# Nanobody design against a putative HicB protein

The target was a putative bacterial HicB protein: MIYKGYEAVIEYDEEDQILVGRVINTKDIIVFDGLSVDEIKQSFHQVIDEYLADCQQFNKTPSQMTSNQLT

Starting nanobody (numbered sequentially, not by an antibody scheme): EVQLLESGGGLVQPGGSLRLSCAASGRTSSLKLYGWFRQAPGKGREFVATISVRGGDTYYGDSVKGRFTISRDNSKNTAYLQMNSLRAEDTAVYYCAAGERLYSFYPGGEPFPYWGQGTQVTVSS

Predicted complex (target, then binder):
Amino acid sequence: MIYKGYEAVIEYDEEDQILVGRVINTKDIIVFDGLSVDEIKQSFHQVIDEYLADCQQFNKTPSQMTSNQLT
Amino acid sequence: EVQLLESGGGLVQPGGSLRLSCAASGRTSSLKLYGWFRQAPGKGREFVATISVRGGDTYYGDSVKGRFTISRDNSKNTAYLQMNSLRAEDTAVYYCAAGERLYSFYPGGEPFPYWGQGTQVTVSS
Repeated sequence: MIYKGYEAVIEYDEEDQILVGRVINTKDIIVFDGLSVDEIKQSFHQVIDEYLADCQQFNKTPSQMTSNQLT
Repeated sequence: EVQLLESGGGLVQPGGSLRLSCAASGRTSSLKLYGWFRQAPGKGREFVATISVRGGDTYYGDSVKGRFTISRDNSKNTAYLQMNSLRAEDTAVYYCAAGERLYSFYPGGEPFPYWGQGTQVTVSS
């Protein structure tokens, strides 16, 4: 799942019966969740947009990495 | 407003274990993410672990992977950090953080709005 160059992996959490997502191409911590495929897609877009807005507010360069930078 | 209170710190020998607790009180219904951070004397604040409130998704700093476990109990509005196989370099003040965002900037934990006062963990023979 990709949005604005951010890549995320999605897993199902059986204990809480919810889909959980985590961005994998960043050094920052960005997570999200949803009760359906449509909801988690919306949550992904929202969390990335909020992250980028706060980066601007805090004068932080958004962290986005290629596969080589993730090692 | 939200208040965070850490407990469980102390003095422990290398190889030992401690369990930290972070109790949240106040307007806790909007919290989405708990975090643990630590700061040794003369160093910047280091990311330790995060857990999401709703999904329970965990993420760990490289220096603690496999030794520390973050958990939470939503019925008590409490996050926990189980620290095993402790080393001298784990000596620090450990801070709990909580926020209404599902992200945190590495390594220092901005923009978390709520922080505890810290609990000292000392690993010494």

All structures and binding changes here were computed from predicted interfaces, not measured.

## Step 1: G56->S/D57->L

In the binder's CDR2, G56 grazed target D16, and D57 grazed target G21, R22 and V31. After G56->S/D57->L, the binder was predicted to bind tighter, and this became the current lead. S56 still only brushed D16, but L57 settled against V20 and V31, and the backbone of binder G55 hydrogen-bonded to D16. Leucine probably suited those valines better than a carboxylate, though neither substitution was tested alone.

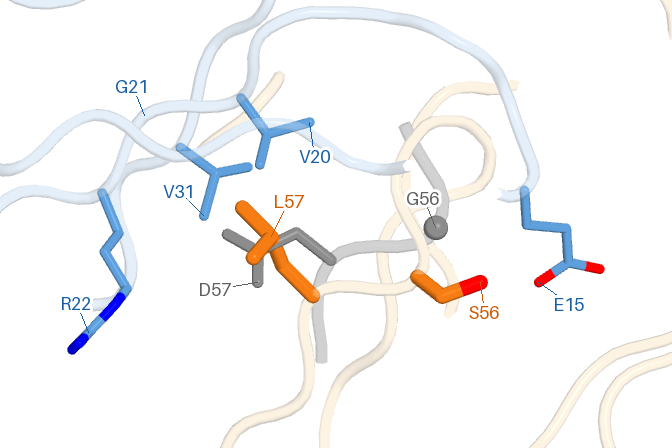
G56->S/D57->L near target V20, R22 and V31, with old side chains gray, new ones orange and target residues blue. Dashes in these pictures mark polar contacts in a single prediction; the text follows the consensus of the predictions, so the two can differ.

## Step 2: G55->N/S104->L

Binder G55 (CDR2) made a backbone hydrogen bond to target D16, and S104 (CDR3) paired backbone to backbone with target I29. For this variant, expected binding was on par with the current lead's, which was retained. N55 exchanged the D16 bond for one to target D33, and binder R72 lost its D16 salt bridge. L104 kept the pairing and added side-chain contact with I29. Gains and losses may have cancelled.

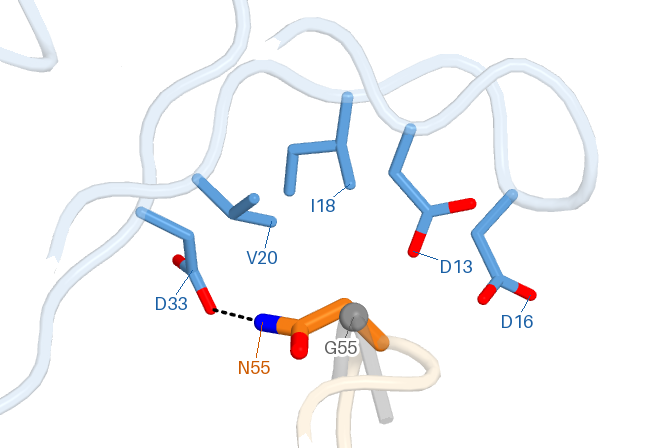
G55->N beside target D16, V20 and D33.

## Step 3: F105->W/P107->N

In CDR3, F105 lay against target Y51, D54, C55, F58 and K60, while P107 had no lasting contact. With both substitutions engineered in, the target was predicted to find the binder a looser partner. W105 lost F58, and N107 stayed clear of the target. The larger ring may have fitted less well, or the loop may have needed proline's rigidity.

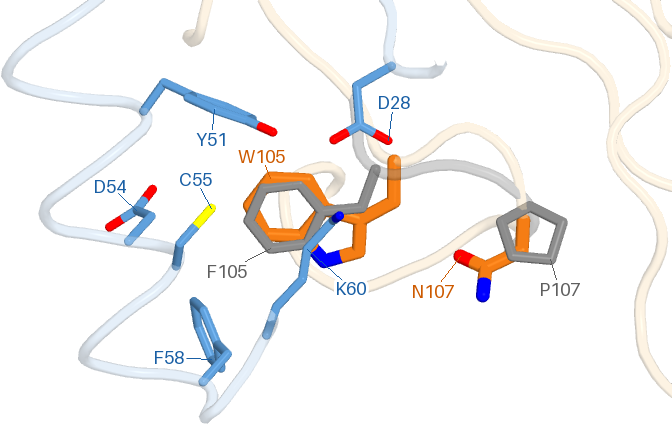
F105->W/P107->N with target Y51, C55 and F58.

## Step 4: Y103->W/P111->L

CDR3's Y103 contacted target I30, V47, E50, Y51 and D54, hydrogen-bonding to D54 and the E50 backbone. Binder P111 skimmed target D54 and F58. Where these substitutions were made, predicted affinity was preserved, and the current lead stayed. W103 kept the same neighbours and the D54 bond but lost the E50 bond, while L111 rested on F58. Another large, hydrogen-bonding aromatic seemed acceptable at 103.

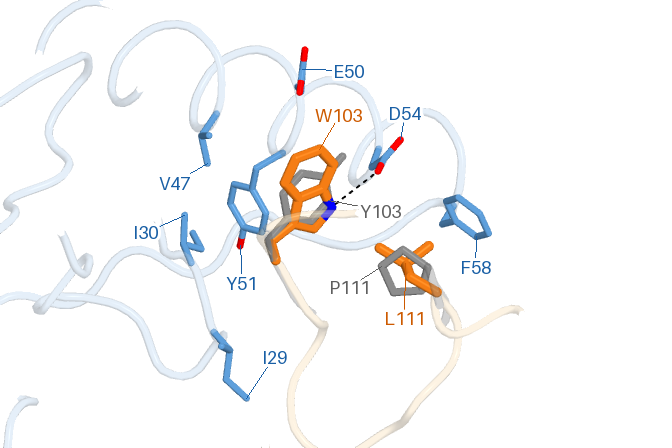
Y103->W/P111->L with target I30, E50, Y51, D54 and F58.

## Step 5: G55->D/Y59->A

In CDR2, G55 bonded to target D16, and Y59 covered target R22, I29 and V31. Once both substitutions were introduced, the modelled interaction weakened. D55 lost the D16 bond and brought its negative charge close to target D33, while A59 reached only I29. Repulsion and the missing ring could each have contributed.

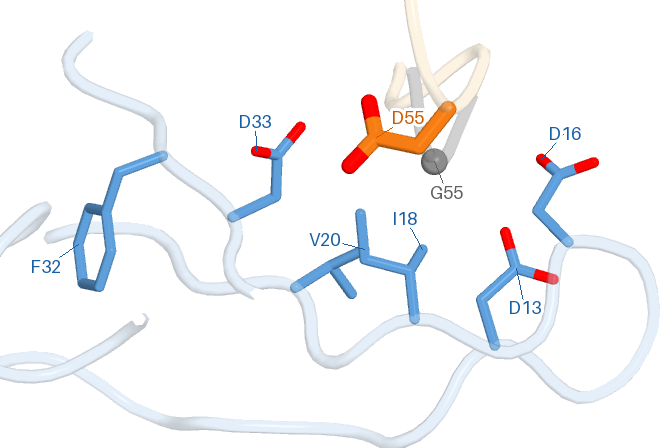
G55->D among target D16, V20 and D33.

## Step 6: L102->F/F105->S

CDR3's L102 leaned on target V31 and paired with its backbone, while F105 covered the target patch from Y51 to K60. After L102->F/F105->S, the binder was predicted to bind more loosely. F102 left V31 for target I30, E50, Y51 and D54, and binder Y103 lost some of its hold there. S105 made only a backbone bond to target D28. Losing both the V31 pairing and the ring at 105 probably outweighed these additions.

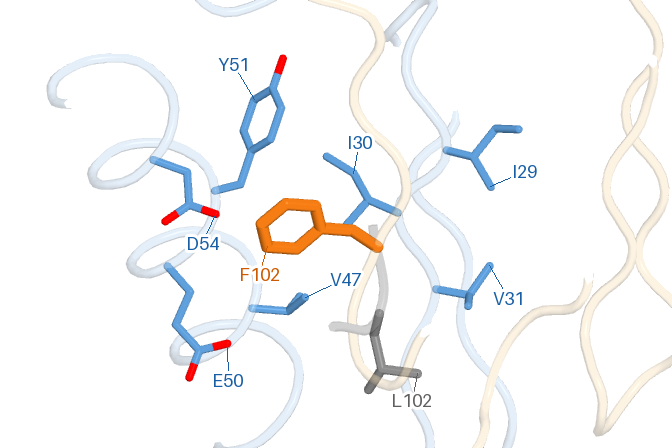
L102->F with target I30, V31, E50 and Y51.

## Step 7: Y106->H/P111->E

In CDR3, Y106 lay against target K27 and bonded through its backbone to target D28, while P111 sat lightly by target D54 and F58. For this variant, expected binding was weaker than the current lead's. H106 kept the bond but lost K27. E111 contacted F58, where a carboxylate may have been ill suited to the aromatic surface and nearby D54.

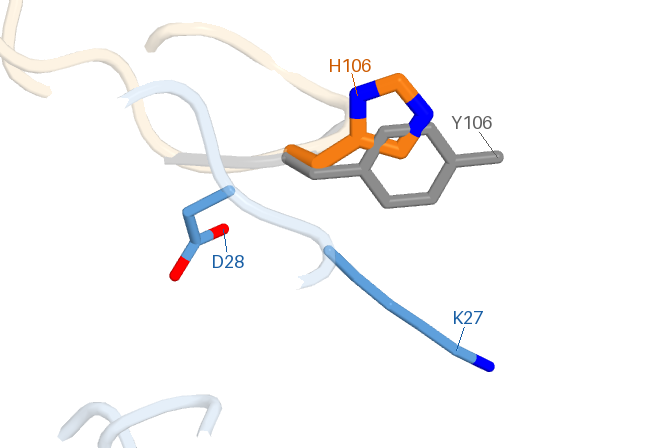
Y106->H beside target K27 and D28.

## Step 8: G55->A/R101->G

Binder G55 bonded to target D16, and R101 (CDR3) formed a salt bridge with target D54. With these substitutions, the binder became a looser predicted partner. A55 touched target D33 instead of D16, binder R72 also lost D16, and G101 made no lasting contact. Removing a positive charge facing the target's acidic helix was a plausible cost, alongside the losses at D16.

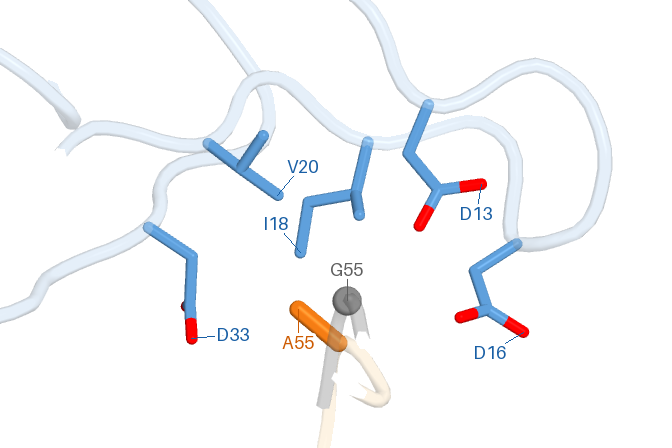
G55->A near target D16 and D33.

## Step 9: Y59->N/Y103->N

Binder Y59 spanned target R22, I29 and V31, and Y103 bridged target I30 and the helix from V47 to D54. Where both became asparagine, computed affinity slipped. N59 hydrogen-bonded to R22 and kept I29 but lost V31. N103 retained only I30 and Y51, without its hydrogen bonds. The small amides apparently could not replace the rings' broad surfaces.

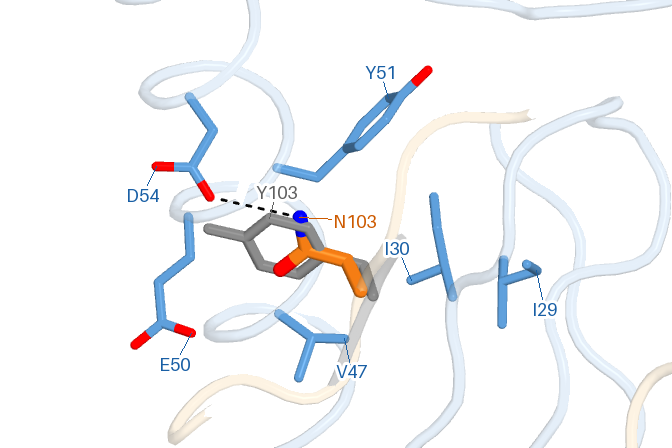
Y103->N with target I30, V47, E50, Y51 and D54.

## Step 10: S52->R/Y59->F

In CDR2, S52 just reached target V31, and Y59 contacted target R22, I29 and V31. Once the pair was introduced, the predicted interaction weakened. R52 added a salt bridge with target D33, and F59 kept tyrosine's neighbours, although binder L57 shifted from target V20 to R22. The contacts did not clearly explain the decline.

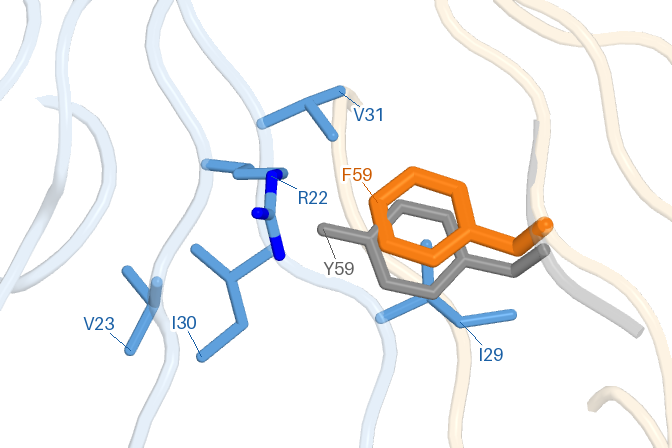
Y59->F with target R22, I29 and V31.

## Step 11: R54->K/F105->W

Binder R54 (CDR2) formed a salt bridge with target D33, and F105 sat against target Y51, D54, C55, F58 and K60. After R54->K/F105->W, looser binding was predicted. K54 kept the bridge, and W105 kept all those neighbours and added target D28, while binder Y103 lost target V47. Tryptophan may have nudged the loop, but the contacts offered little explanation.

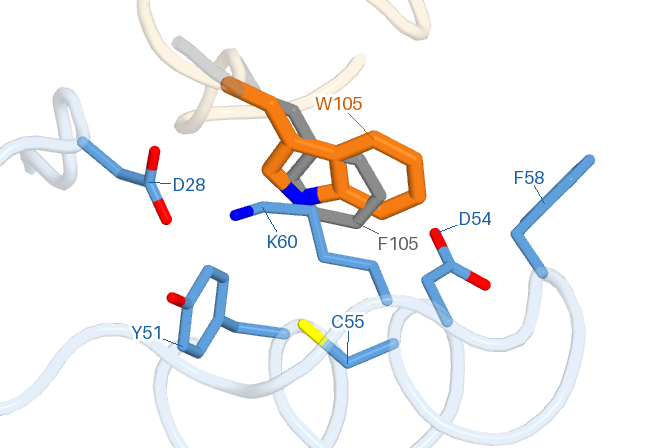
F105->W with target D28, Y51, C55 and F58.

## Step 12: S104->N/F105->Y

Binder S104 paired with the backbone of target I29, and F105 occupied the patch around target Y51 and F58. For this variant, expected binding was far weaker than the current lead's. N104 kept the pairing and touched I29, Y105 added a hydrogen bond to the target's C55 backbone, and binder Y106 lost target K27. Burying extra polar groups may have been costly, though the contacts did not account for so large a drop.

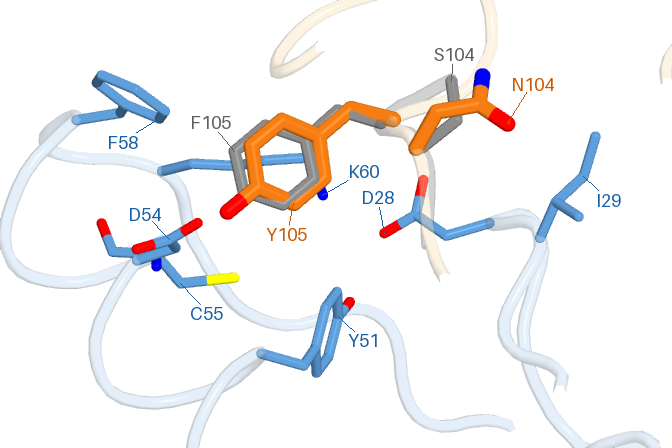
S104->N/F105->Y with target I29, Y51, C55 and F58.

## Step 13: S104->L/P111->N

Binder S104 held target I29 through its backbone alone, and P111 made only glancing contact with target D54 and F58. With both substitutions, the target was predicted to find the binder a far tighter partner, and this became the current lead. L104 added nonpolar contact with I29, and N111 lay against F58. Binder T50 also met I29, L57 gained target R22, and R101 moved its salt bridge from target D54 to E50. Fuller cover of I29 and F58 probably helped, but S104->L had brought no net gain alongside G55->N, so the credit belonged to the pair.

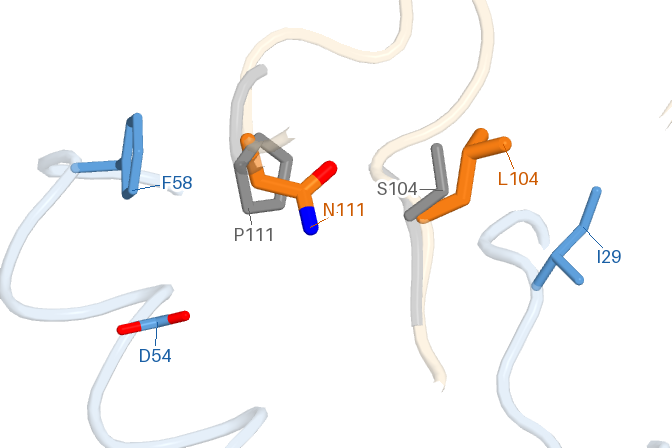
S104->L/P111->N with target I29, D54 and F58.

## Step 14: G55->L/L57->F

Binder G55 bonded to target D16, and L57 contacted target V20, R22 and V31. Where these substitutions were made, modelled affinity slipped. L55 met target I18 and D33, while F57 kept V31 but swapped V20 and R22 for I29. Both G55's bond and binder R72's bridge to D16 were gone. The extra bulk likely disturbed how CDR2 sat.

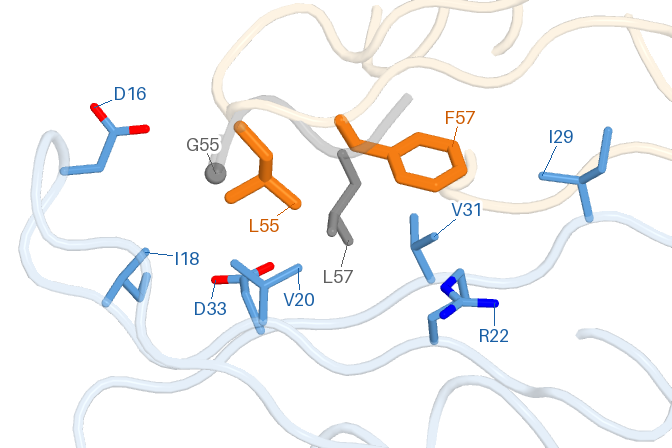
G55->L/L57->F with target D16, I18, V20, I29 and V31.

## Step 15: Y103->R/Y106->H

Binder Y103 lay between target I30 and the helix, bonding to E50 and D54, while Y106's backbone bonded to target D28. Once both substitutions were introduced, the predicted interaction weakened sharply. The binder shifted on the target, R103 kept only V47, and H106 lost D28 and merely brushed target I29. Arginine formed no salt bridge despite the nearby acids, suggesting that this site depended more on an aromatic ring than on charge.

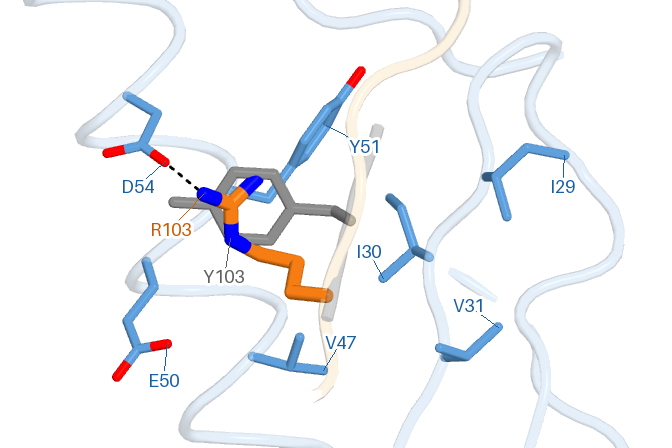
Y103->R with target I30, V47, E50 and D54.

## Step 16: S56->Q/N111->S

Binder S56 grazed target D16, and N111 rested on target F58. After S56->Q/N111->S, the binder was expected to bind more loosely. Q56 gained a hydrogen bond to target E15, but S111 hardly reached F58, and binder L57 lost target R22. Serine may have been too short to cover F58.

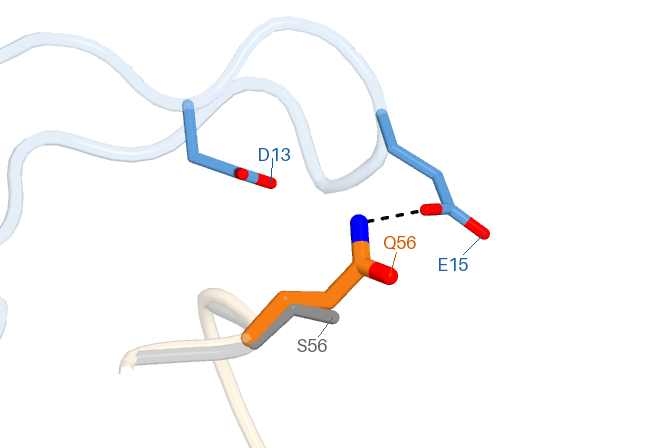
S56->Q near target D13 and E15.

## Step 17: G55->S/R101->F

Binder G55 bonded to target D16, and R101 formed a salt bridge with target E50. For this variant, expected binding was far weaker than the current lead's. S55 made only faint contacts, although the backbone of binder S56 picked up D16. F101 lost the bridge and just skimmed target D54. As with glycine at 101, leaving the acidic helix without its positive partner probably contributed.

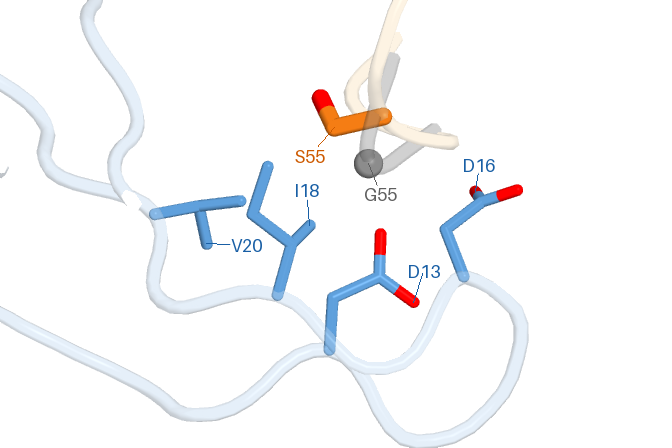
G55->S among target D13, D16, I18 and V20.

## What the target wanted

The best design came from step 13 and carried G56->S/D57->L/S104->L/P111->N. It had a confidently modelled interface and was predicted to bind far more tightly than the start.

Its sequence: EVQLLESGGGLVQPGGSLRLSCAASGRTSSLKLYGWFRQAPGKGREFVATISVRGSLTYYGDSVKGRFTISRDNSKNTAYLQMNSLRAEDTAVYYCAAGERLYLFYPGGENFPYWGQGTQVTVSS

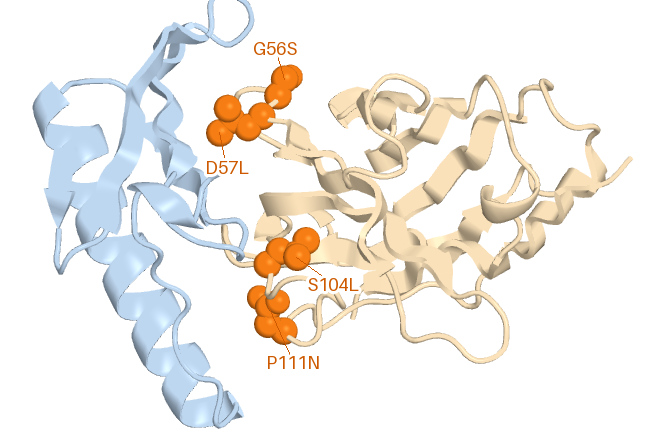
The final complex, with the target pale blue, the binder pale orange and side chains differing from the start as orange spheres.

Because substitutions came in pairs, preferences at single positions remained inferences. The predictions favored a CDR3 that paired with the target's strand, L102 with V31 and L104 with I29, while setting aromatic rings against the helix. Binder position 103 suited tyrosine or tryptophan, 105 did best as phenylalanine, and N111 covered target F58. Binder L57 and Y59, helped by F47 and T50, covered the target strand surface around V20, R22, I29 and V31.

The predictions also favored positive charges facing the target's acids: binder R54 at D33, R72 at D16 and R101 at E50 or D54. Glycine was the safest choice at binder position 55, where every replacement lost that residue's backbone bond to D16, though asparagine was tolerated alongside L104.

Changes to avoid, on these predictions, were an acid at 55 or 111, an uncharged 101, a non-aromatic 59 or 103, histidine at 106, and tryptophan, tyrosine or serine at 105. An added hydrogen bond or salt bridge was not enough by itself to improve predicted binding.